Interviewer: The target is a Gp5/Type VI secretion system Vgr protein OB-fold domain-containing protein from Flavonifractor, and the binder is a nanobody.

The target sequence, possibly one domain of the protein, is: MWLSDRRRPEREGEEPVQVGVVTLPGDPAGVWTGSERRDAVVFGPAGYTWVPAPGQEVLVLKTGEGYCVAGAKSSGEPGEITIRSGGGASVVLHADGSIDLAGTELRFNGALLAGGEEE

The starting nanobody is: QVQLVESGGGSVQPGGSLRLSCVVSGYTFSIALIGWFRQVPGKGLEWVSGIEVESGRGYYADSVKGRFTISQDNAKNTVYLQMNSLKPEDTAMYYCAAIPDYEDEDGKYIYWGKGTQVTVSS

Co-folded model of the target and the binder:
């Protein structure tokens, strides 16, 4: 007979890695994987910080500490790298080697280099 | 305690439009996001759209982006989902959901309405 152990397996059919969608913005985030999961900590490359927004498709991992977000579903053109914010700022590294910067203003060490000169 | 009441479902031909409403009441806590999910029989719930209550900013699943618009009327505690260019694959039971800023004492992270049926068929 089983002891009153709290460690028995409860969800034999639950996948340890699931595709989900962000429901609450932030880090930690809320994500929907077939149930609402909270406190999903966001992991990414060192030096790279990304805070999920609602509607983003993400890879969700179940760990011993809870759930985490390991990345967002990628999109774009082959050979192109895009970094984009929700406010319309972006950096695009094109396959032909050109670089596009978009945004309302560009600053270096706080000094305005481009944009932002409207009255 | 929290109540969500959906309305506006019905039957429409492909290419038609419907507007769903979700009236939210009975809460004593902050709601961070109100969203729409849908369920086709025999499948799990699919997230469709959500609106941040504080900012009014809307978010959409790729499958509905450009066709659906979410909005809110804070004076009426109502969230709307305008559904245009409806396709047969949009046929589902549509549920409104409230996602609070915090965990309820009962451990709930999400509160559900009863749903409203949308049927798109010739």

Where do they meet?

Designer: The target site spans strand residues V21, T23, L24, W32, G55 and E57 and loop residues P25, E36, R37, R38, A53 and P54. Numbering runs sequentially along each chain, with no antibody scheme. All structures and outcomes here are computed, and none is confirmed by experiment.

Interviewer: The first round changes the binder with Y59I, P100Y, Y102Q and Y109Q. What happens?

Designer: The modelled interaction gets weaker, so the start remains the working design. Originally, binder Y59 rests against target P54, Y109 lies against target E36 and R38, and both P100 and Y109 form backbone hydrogen bonds to R38, which Y102 only grazes. The variant cannot be placed reliably, and no single change can be blamed.

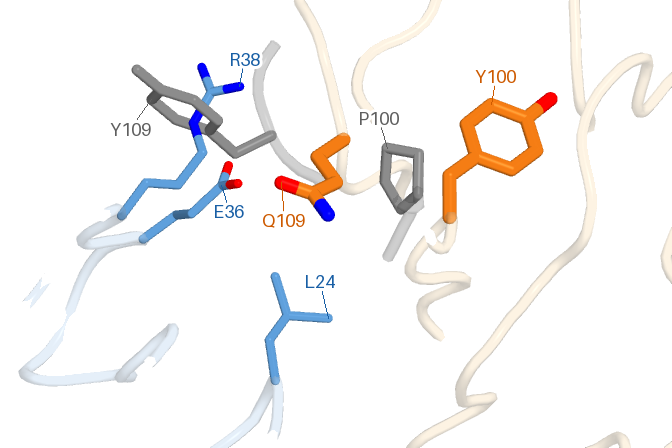
Y109Q and P100Y are shown near target L24, E36 and R38, with old side chains gray, new ones orange and target residues blue. Only one of the repeated predictions is pictured each time, with dashes for its possible hydrogen bonds; the text follows the consensus of the predictions, so the two can differ.

Interviewer: What about E52L, in CDR2?

Designer: It is expected to enhance affinity greatly, and it joins the working design. The glutamate hardly reaches target P25, whereas leucine packs against it. A nonpolar side chain probably suits the proline ring better than a charged one. Meanwhile, binder D101 gains a backbone hydrogen bond to target R38 and Y109 loses its own.

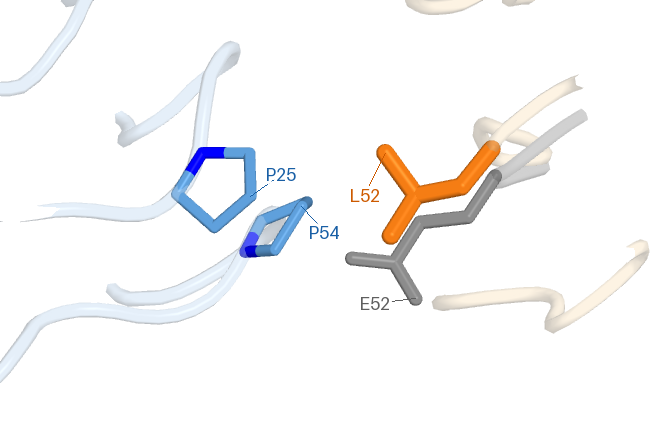
E52L is shown with target P25 and P54.

Interviewer: How do L33V, Y59R, E103A and Y109T fare together?

Designer: The modelled interaction gets much weaker, and they are dropped. In the working design, binder L33 meets target P54, Y59 meets A53 and P54, and Y109 meets E36 and R38, while E103 has no stable partner. Smaller or charged replacements may undo that packing, but the variant has no dependable pose to check.

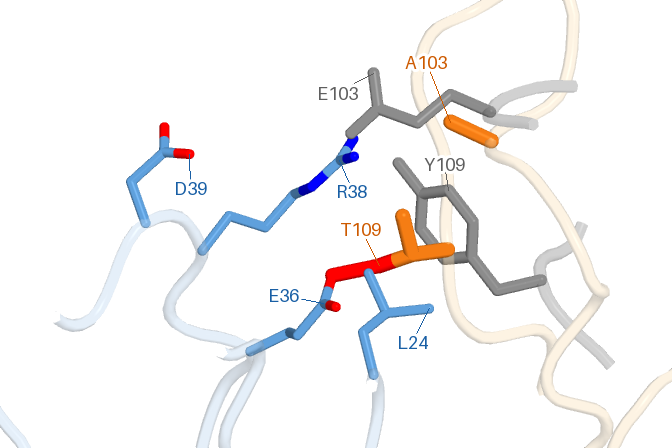
Y109T and E103A appear with target L24, E36, R38 and D39.

Interviewer: And I99R, in CDR3?

Designer: That is expected to reduce affinity sharply, so it is not kept. The isoleucine sits against target T23 and L24, and with arginine the binder's placement becomes uncertain. This largely nonpolar patch probably offers little to compensate for burying a long, charged side chain.

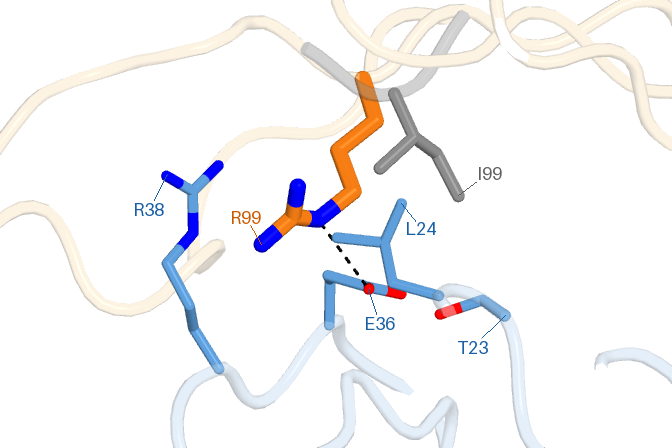
I99R is drawn with target T23, L24, E36 and R38.

Interviewer: What does I99L do?

Designer: The modelled interaction gets stronger, and L99 is carried forward. Leucine covers the same target residues, T23 and L24, and binder Y109 regains its backbone hydrogen bond to target R38. Moving the side chain's branch point while staying hydrophobic may let CDR3 settle more comfortably.

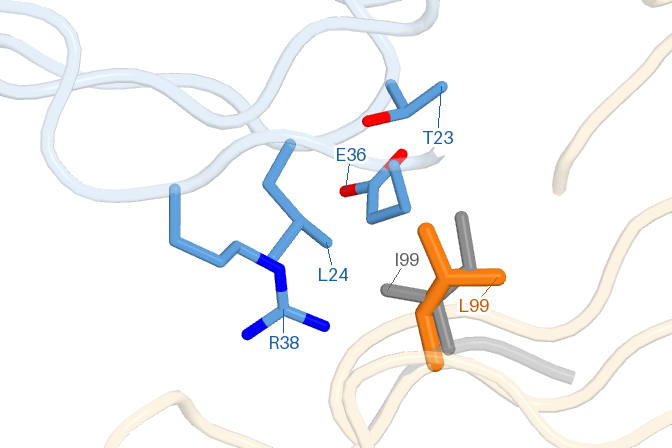
I99L is drawn with target T23, L24, E36 and R38.

Interviewer: Next is R57K, in CDR2. What is the result?

Designer: Predicted affinity is essentially unchanged, so the working design keeps arginine. Neither residue holds a steady contact with the target, and both are positively charged, which plausibly explains the indifference.

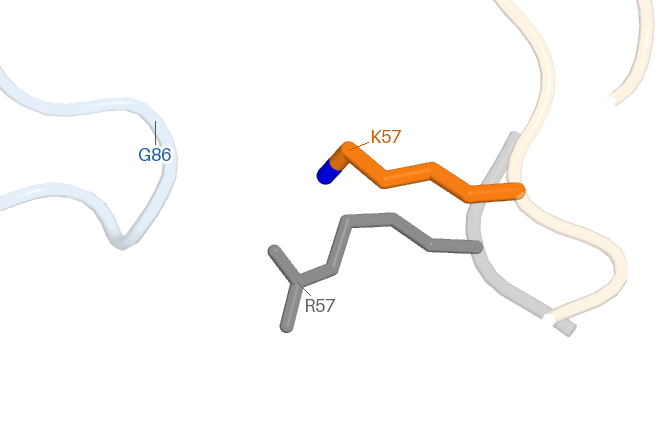
R57K is shown with target G86.

Interviewer: What comes of combining L33F, L52I, Y59F and P100A?

Designer: A large reduction in affinity is expected, and none is kept. Beforehand, binder L33, L52 and Y59 together cover target L24, P25, A53 and P54, and P100 makes its backbone hydrogen bond to target R38. Afterwards there is no trustworthy pose. All the replacements are nonpolar, which suggests that hydrophobicity alone is not enough, though their effects cannot be separated.

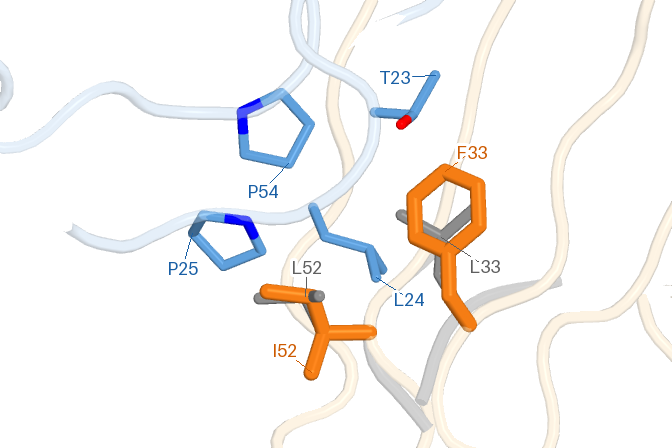
L33F and L52I, laid onto the earlier design's pose, appear with target T23, L24, P25 and P54.

Interviewer: What about Y109Q on its own?

Designer: The modelled interaction becomes far weaker, so tyrosine stays. Glutamine preserves both the packing and the backbone hydrogen bond with target R38, but it gives up the tyrosine's contact with target E36. I infer that this position needs to engage both residues of that loop.

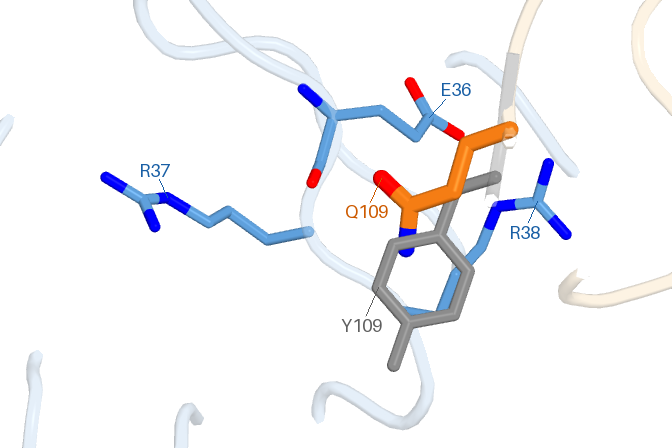
Y109Q is shown beside target E36, R37 and R38.

Interviewer: And Y109K?

Designer: It is expected to reduce affinity greatly and is set aside. Tyrosine spans target E36 and R38, while the lysine variant finds no reliable position. Lysine could in principle pair with E36, but repulsion from R38 and the loss of packing may outweigh that.

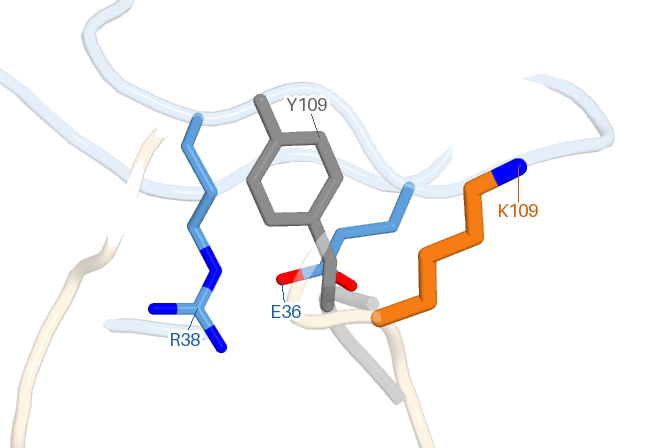
Y109K is shown beside target E36 and R38.

Interviewer: How does A32R, in CDR1, turn out?

Designer: The modelled interaction stays about level, so alanine remains. Where alanine only brushes target L24, arginine lies against L24 and P25 and hydrogen bonds to the P25 backbone. Binder R57 also gains a hydrogen bond to the backbone of target G86. The contacts do not explain why these additions bring no benefit.

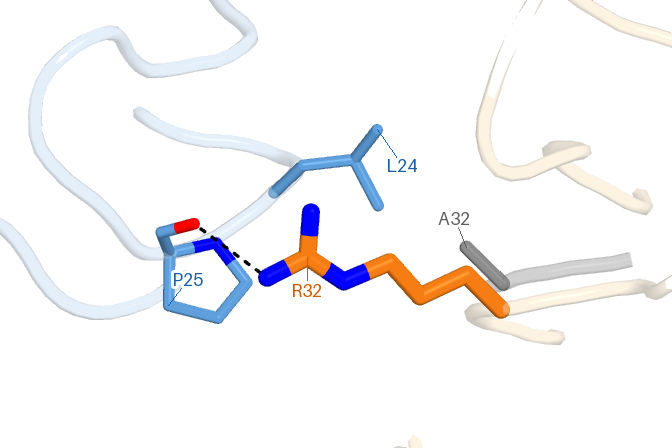
A32R appears with target L24 and P25.

Interviewer: The next round brings L33M, R57K, D101E and Y109N. What follows?

Designer: Together they are expected to enhance affinity, and all four enter the working design. Binder M33 keeps target P54 and trades L24 for T23. E101 makes a backbone hydrogen bond to target R38, which the aspartate was only grazing. N109 retains the tyrosine's contacts with E36 and R38 and adds a hydrogen bond to the E36 backbone, while K57 has no steady partner.

Elsewhere, binder W47 picks up target T23, L99 picks up E36, and Y59 loses A53. Better hydrogen bonding along the target loop is a plausible reason, with asparagine's short amide well placed for it, but no change can take the credit alone.

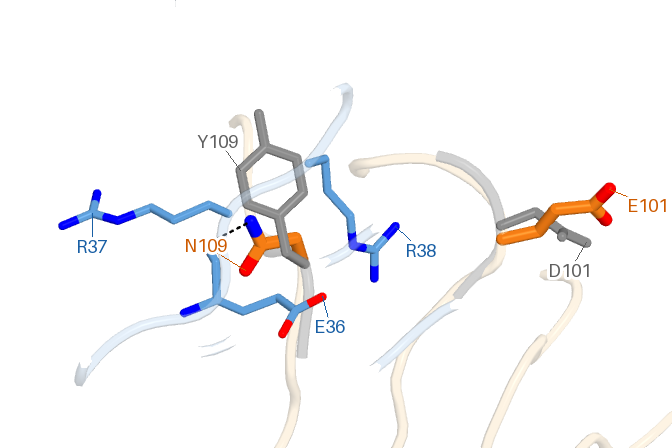
Y109N and D101E are drawn with target E36, R37 and R38.

Interviewer: What happens with Y59R, P100L, E101W and Y102Q?

Designer: The modelled interaction weakens greatly, and the working design stands. It has binder Y59 on target P54, backbone hydrogen bonds from P100 and E101 to target R38, and Y102 just touching R38. The variant's placement is unresolved. Losing proline's rigidity and adding bulk may distort CDR3, although Y59R could equally be responsible.

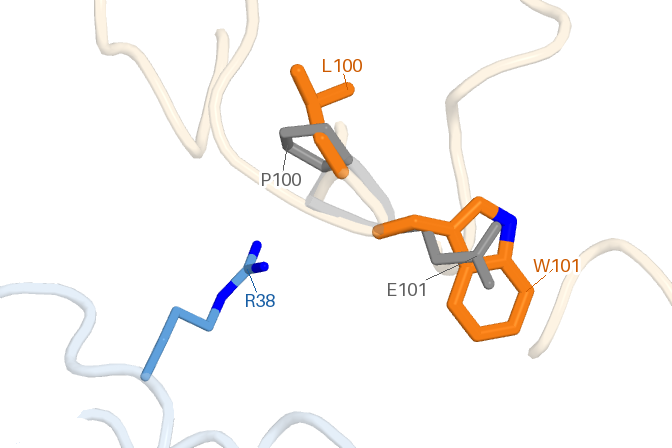
E101W and P100L, laid onto the earlier design's pose, appear with target R38.

Interviewer: What does I110S do?

Designer: Expected affinity hardly moves, and isoleucine is retained. It packs against target E36, which the smaller serine scarcely reaches, and in the variant binder W47 also loses target T23. Those particular contacts seem to contribute little.

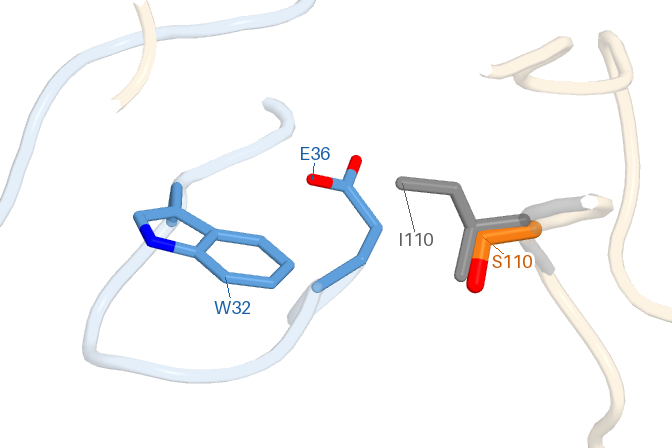
I110S is shown with target W32 and E36.

Interviewer: How about Y59I alone?

Designer: The modelled interaction gets much weaker, so the change is discarded. Isoleucine still touches target P54, as tyrosine does, but its neighbours rearrange. Binder L52 moves from target P25 to P54, and W47 loses T23 and P54. The broad tyrosine ring may keep this whole cluster in register.

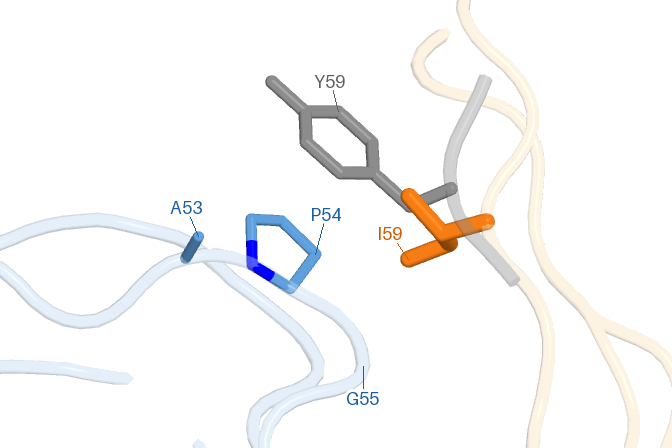
Y59I is drawn with target A53, P54 and G55.

Interviewer: And Y59M?

Designer: This is also expected to reduce affinity substantially, and tyrosine stays. Methionine maintains contact with target P54, but binder E101 loses its backbone hydrogen bond to target R38. A flexible chain is probably a poor substitute for a flat ring against proline, even when the two residues still touch.

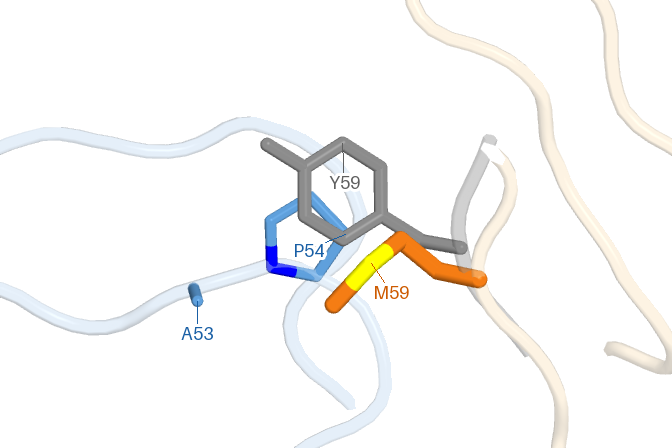
Y59M is drawn with target A53 and P54.

Interviewer: What is the outcome for Y59K?

Designer: A far weaker modelled interaction, so the working design is unchanged. The tyrosine's packing against target P54 gives way to a complex with no convincing arrangement. Lysine presumably fits poorly because it lacks the ring and brings charge to a nonpolar surface.

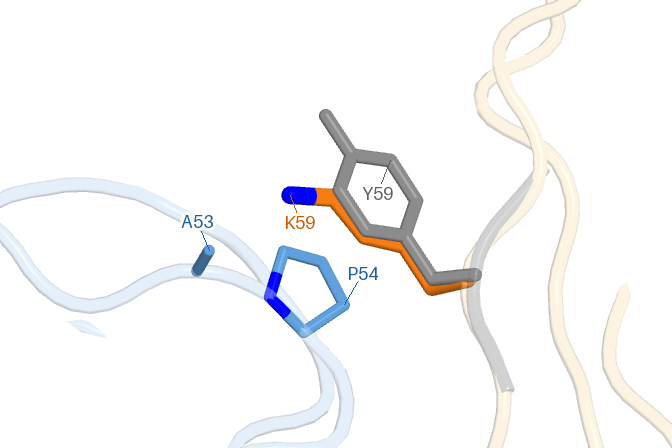
Y59K, laid onto the earlier design's pose, appears with target A53 and P54.

Interviewer: What about A32Y, M33I, Y59I and N109E together?

Designer: They are expected to reduce affinity steeply and are not adopted. In the working design, binder A32 skims target L24, M33 meets T23 and P54, Y59 meets P54, and N109 hydrogen bonds to E36 and R38. No reliable pose emerges for the variant. Glutamate might be repelled by target E36, but Y59I is damaging by itself, so the other changes cannot be judged.

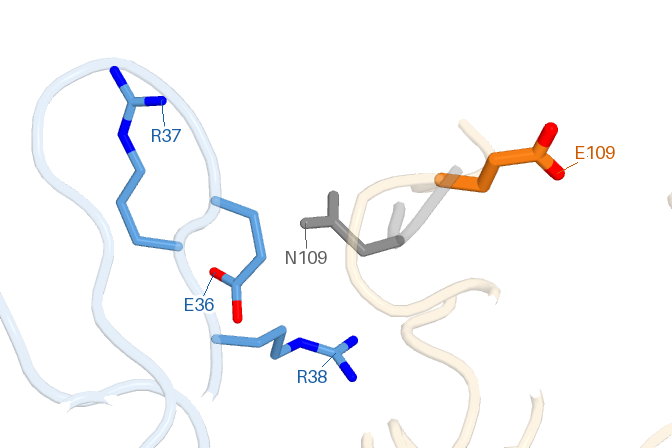
N109E, laid onto the earlier design's pose, appears with target E36, R37 and R38.

Interviewer: Which design comes out best overall?

Designer: The one carrying L33M, E52L, R57K, I99L, D101E and Y109N. Its modelled interaction is much stronger than the starting design's, and its interface is predicted with confidence.

Its sequence is: QVQLVESGGGSVQPGGSLRLSCVVSGYTFSIAMIGWFRQVPGKGLEWVSGILVESGKGYYADSVKGRFTISQDNAKNTVYLQMNSLKPEDTAMYYCAALPEYEDEDGKNIYWGKGTQVTVSS

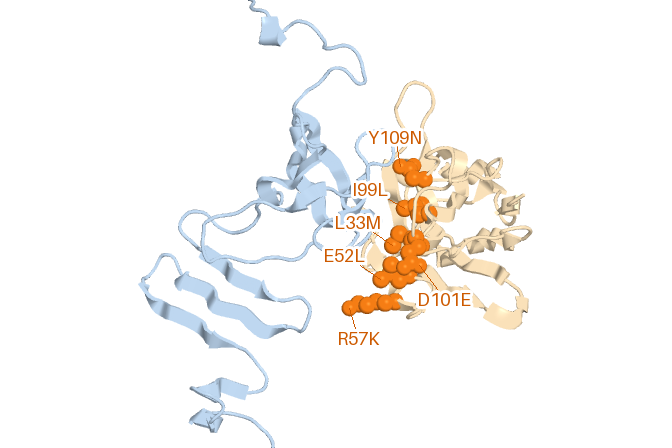
The whole final complex shows the target in pale blue and the binder in pale orange, with side chains that differ from the start as orange spheres.

Interviewer: So what does this target want from a binder?

Designer: The predictions favor well-fitted nonpolar packing, with leucine at binder position 52 against target P25, leucine at 99 against T23 and L24, and tyrosine at 59 against P54. Methionine at 33 fits alongside them, though its support comes from a combined round.

Along the target loop from E36 to R38, they favor backbone hydrogen bonds from binder positions 100, 101 and 109, with a side chain at 109 that also reaches E36, as tyrosine and asparagine do. In the binder framework, F37, L45 and W112 meet target W32, and W47 covers V21, T23, P54 and G55, although no round tests those binder positions.

The predictions argue against charged residues such as glutamate at 52 or arginine at 99, against replacing Y59 even with hydrophobic isoleucine or methionine, and against glutamine or lysine at 109. The single changes at 32, 57 and 110 make little difference, so extra contacts alone do not guarantee higher predicted affinity.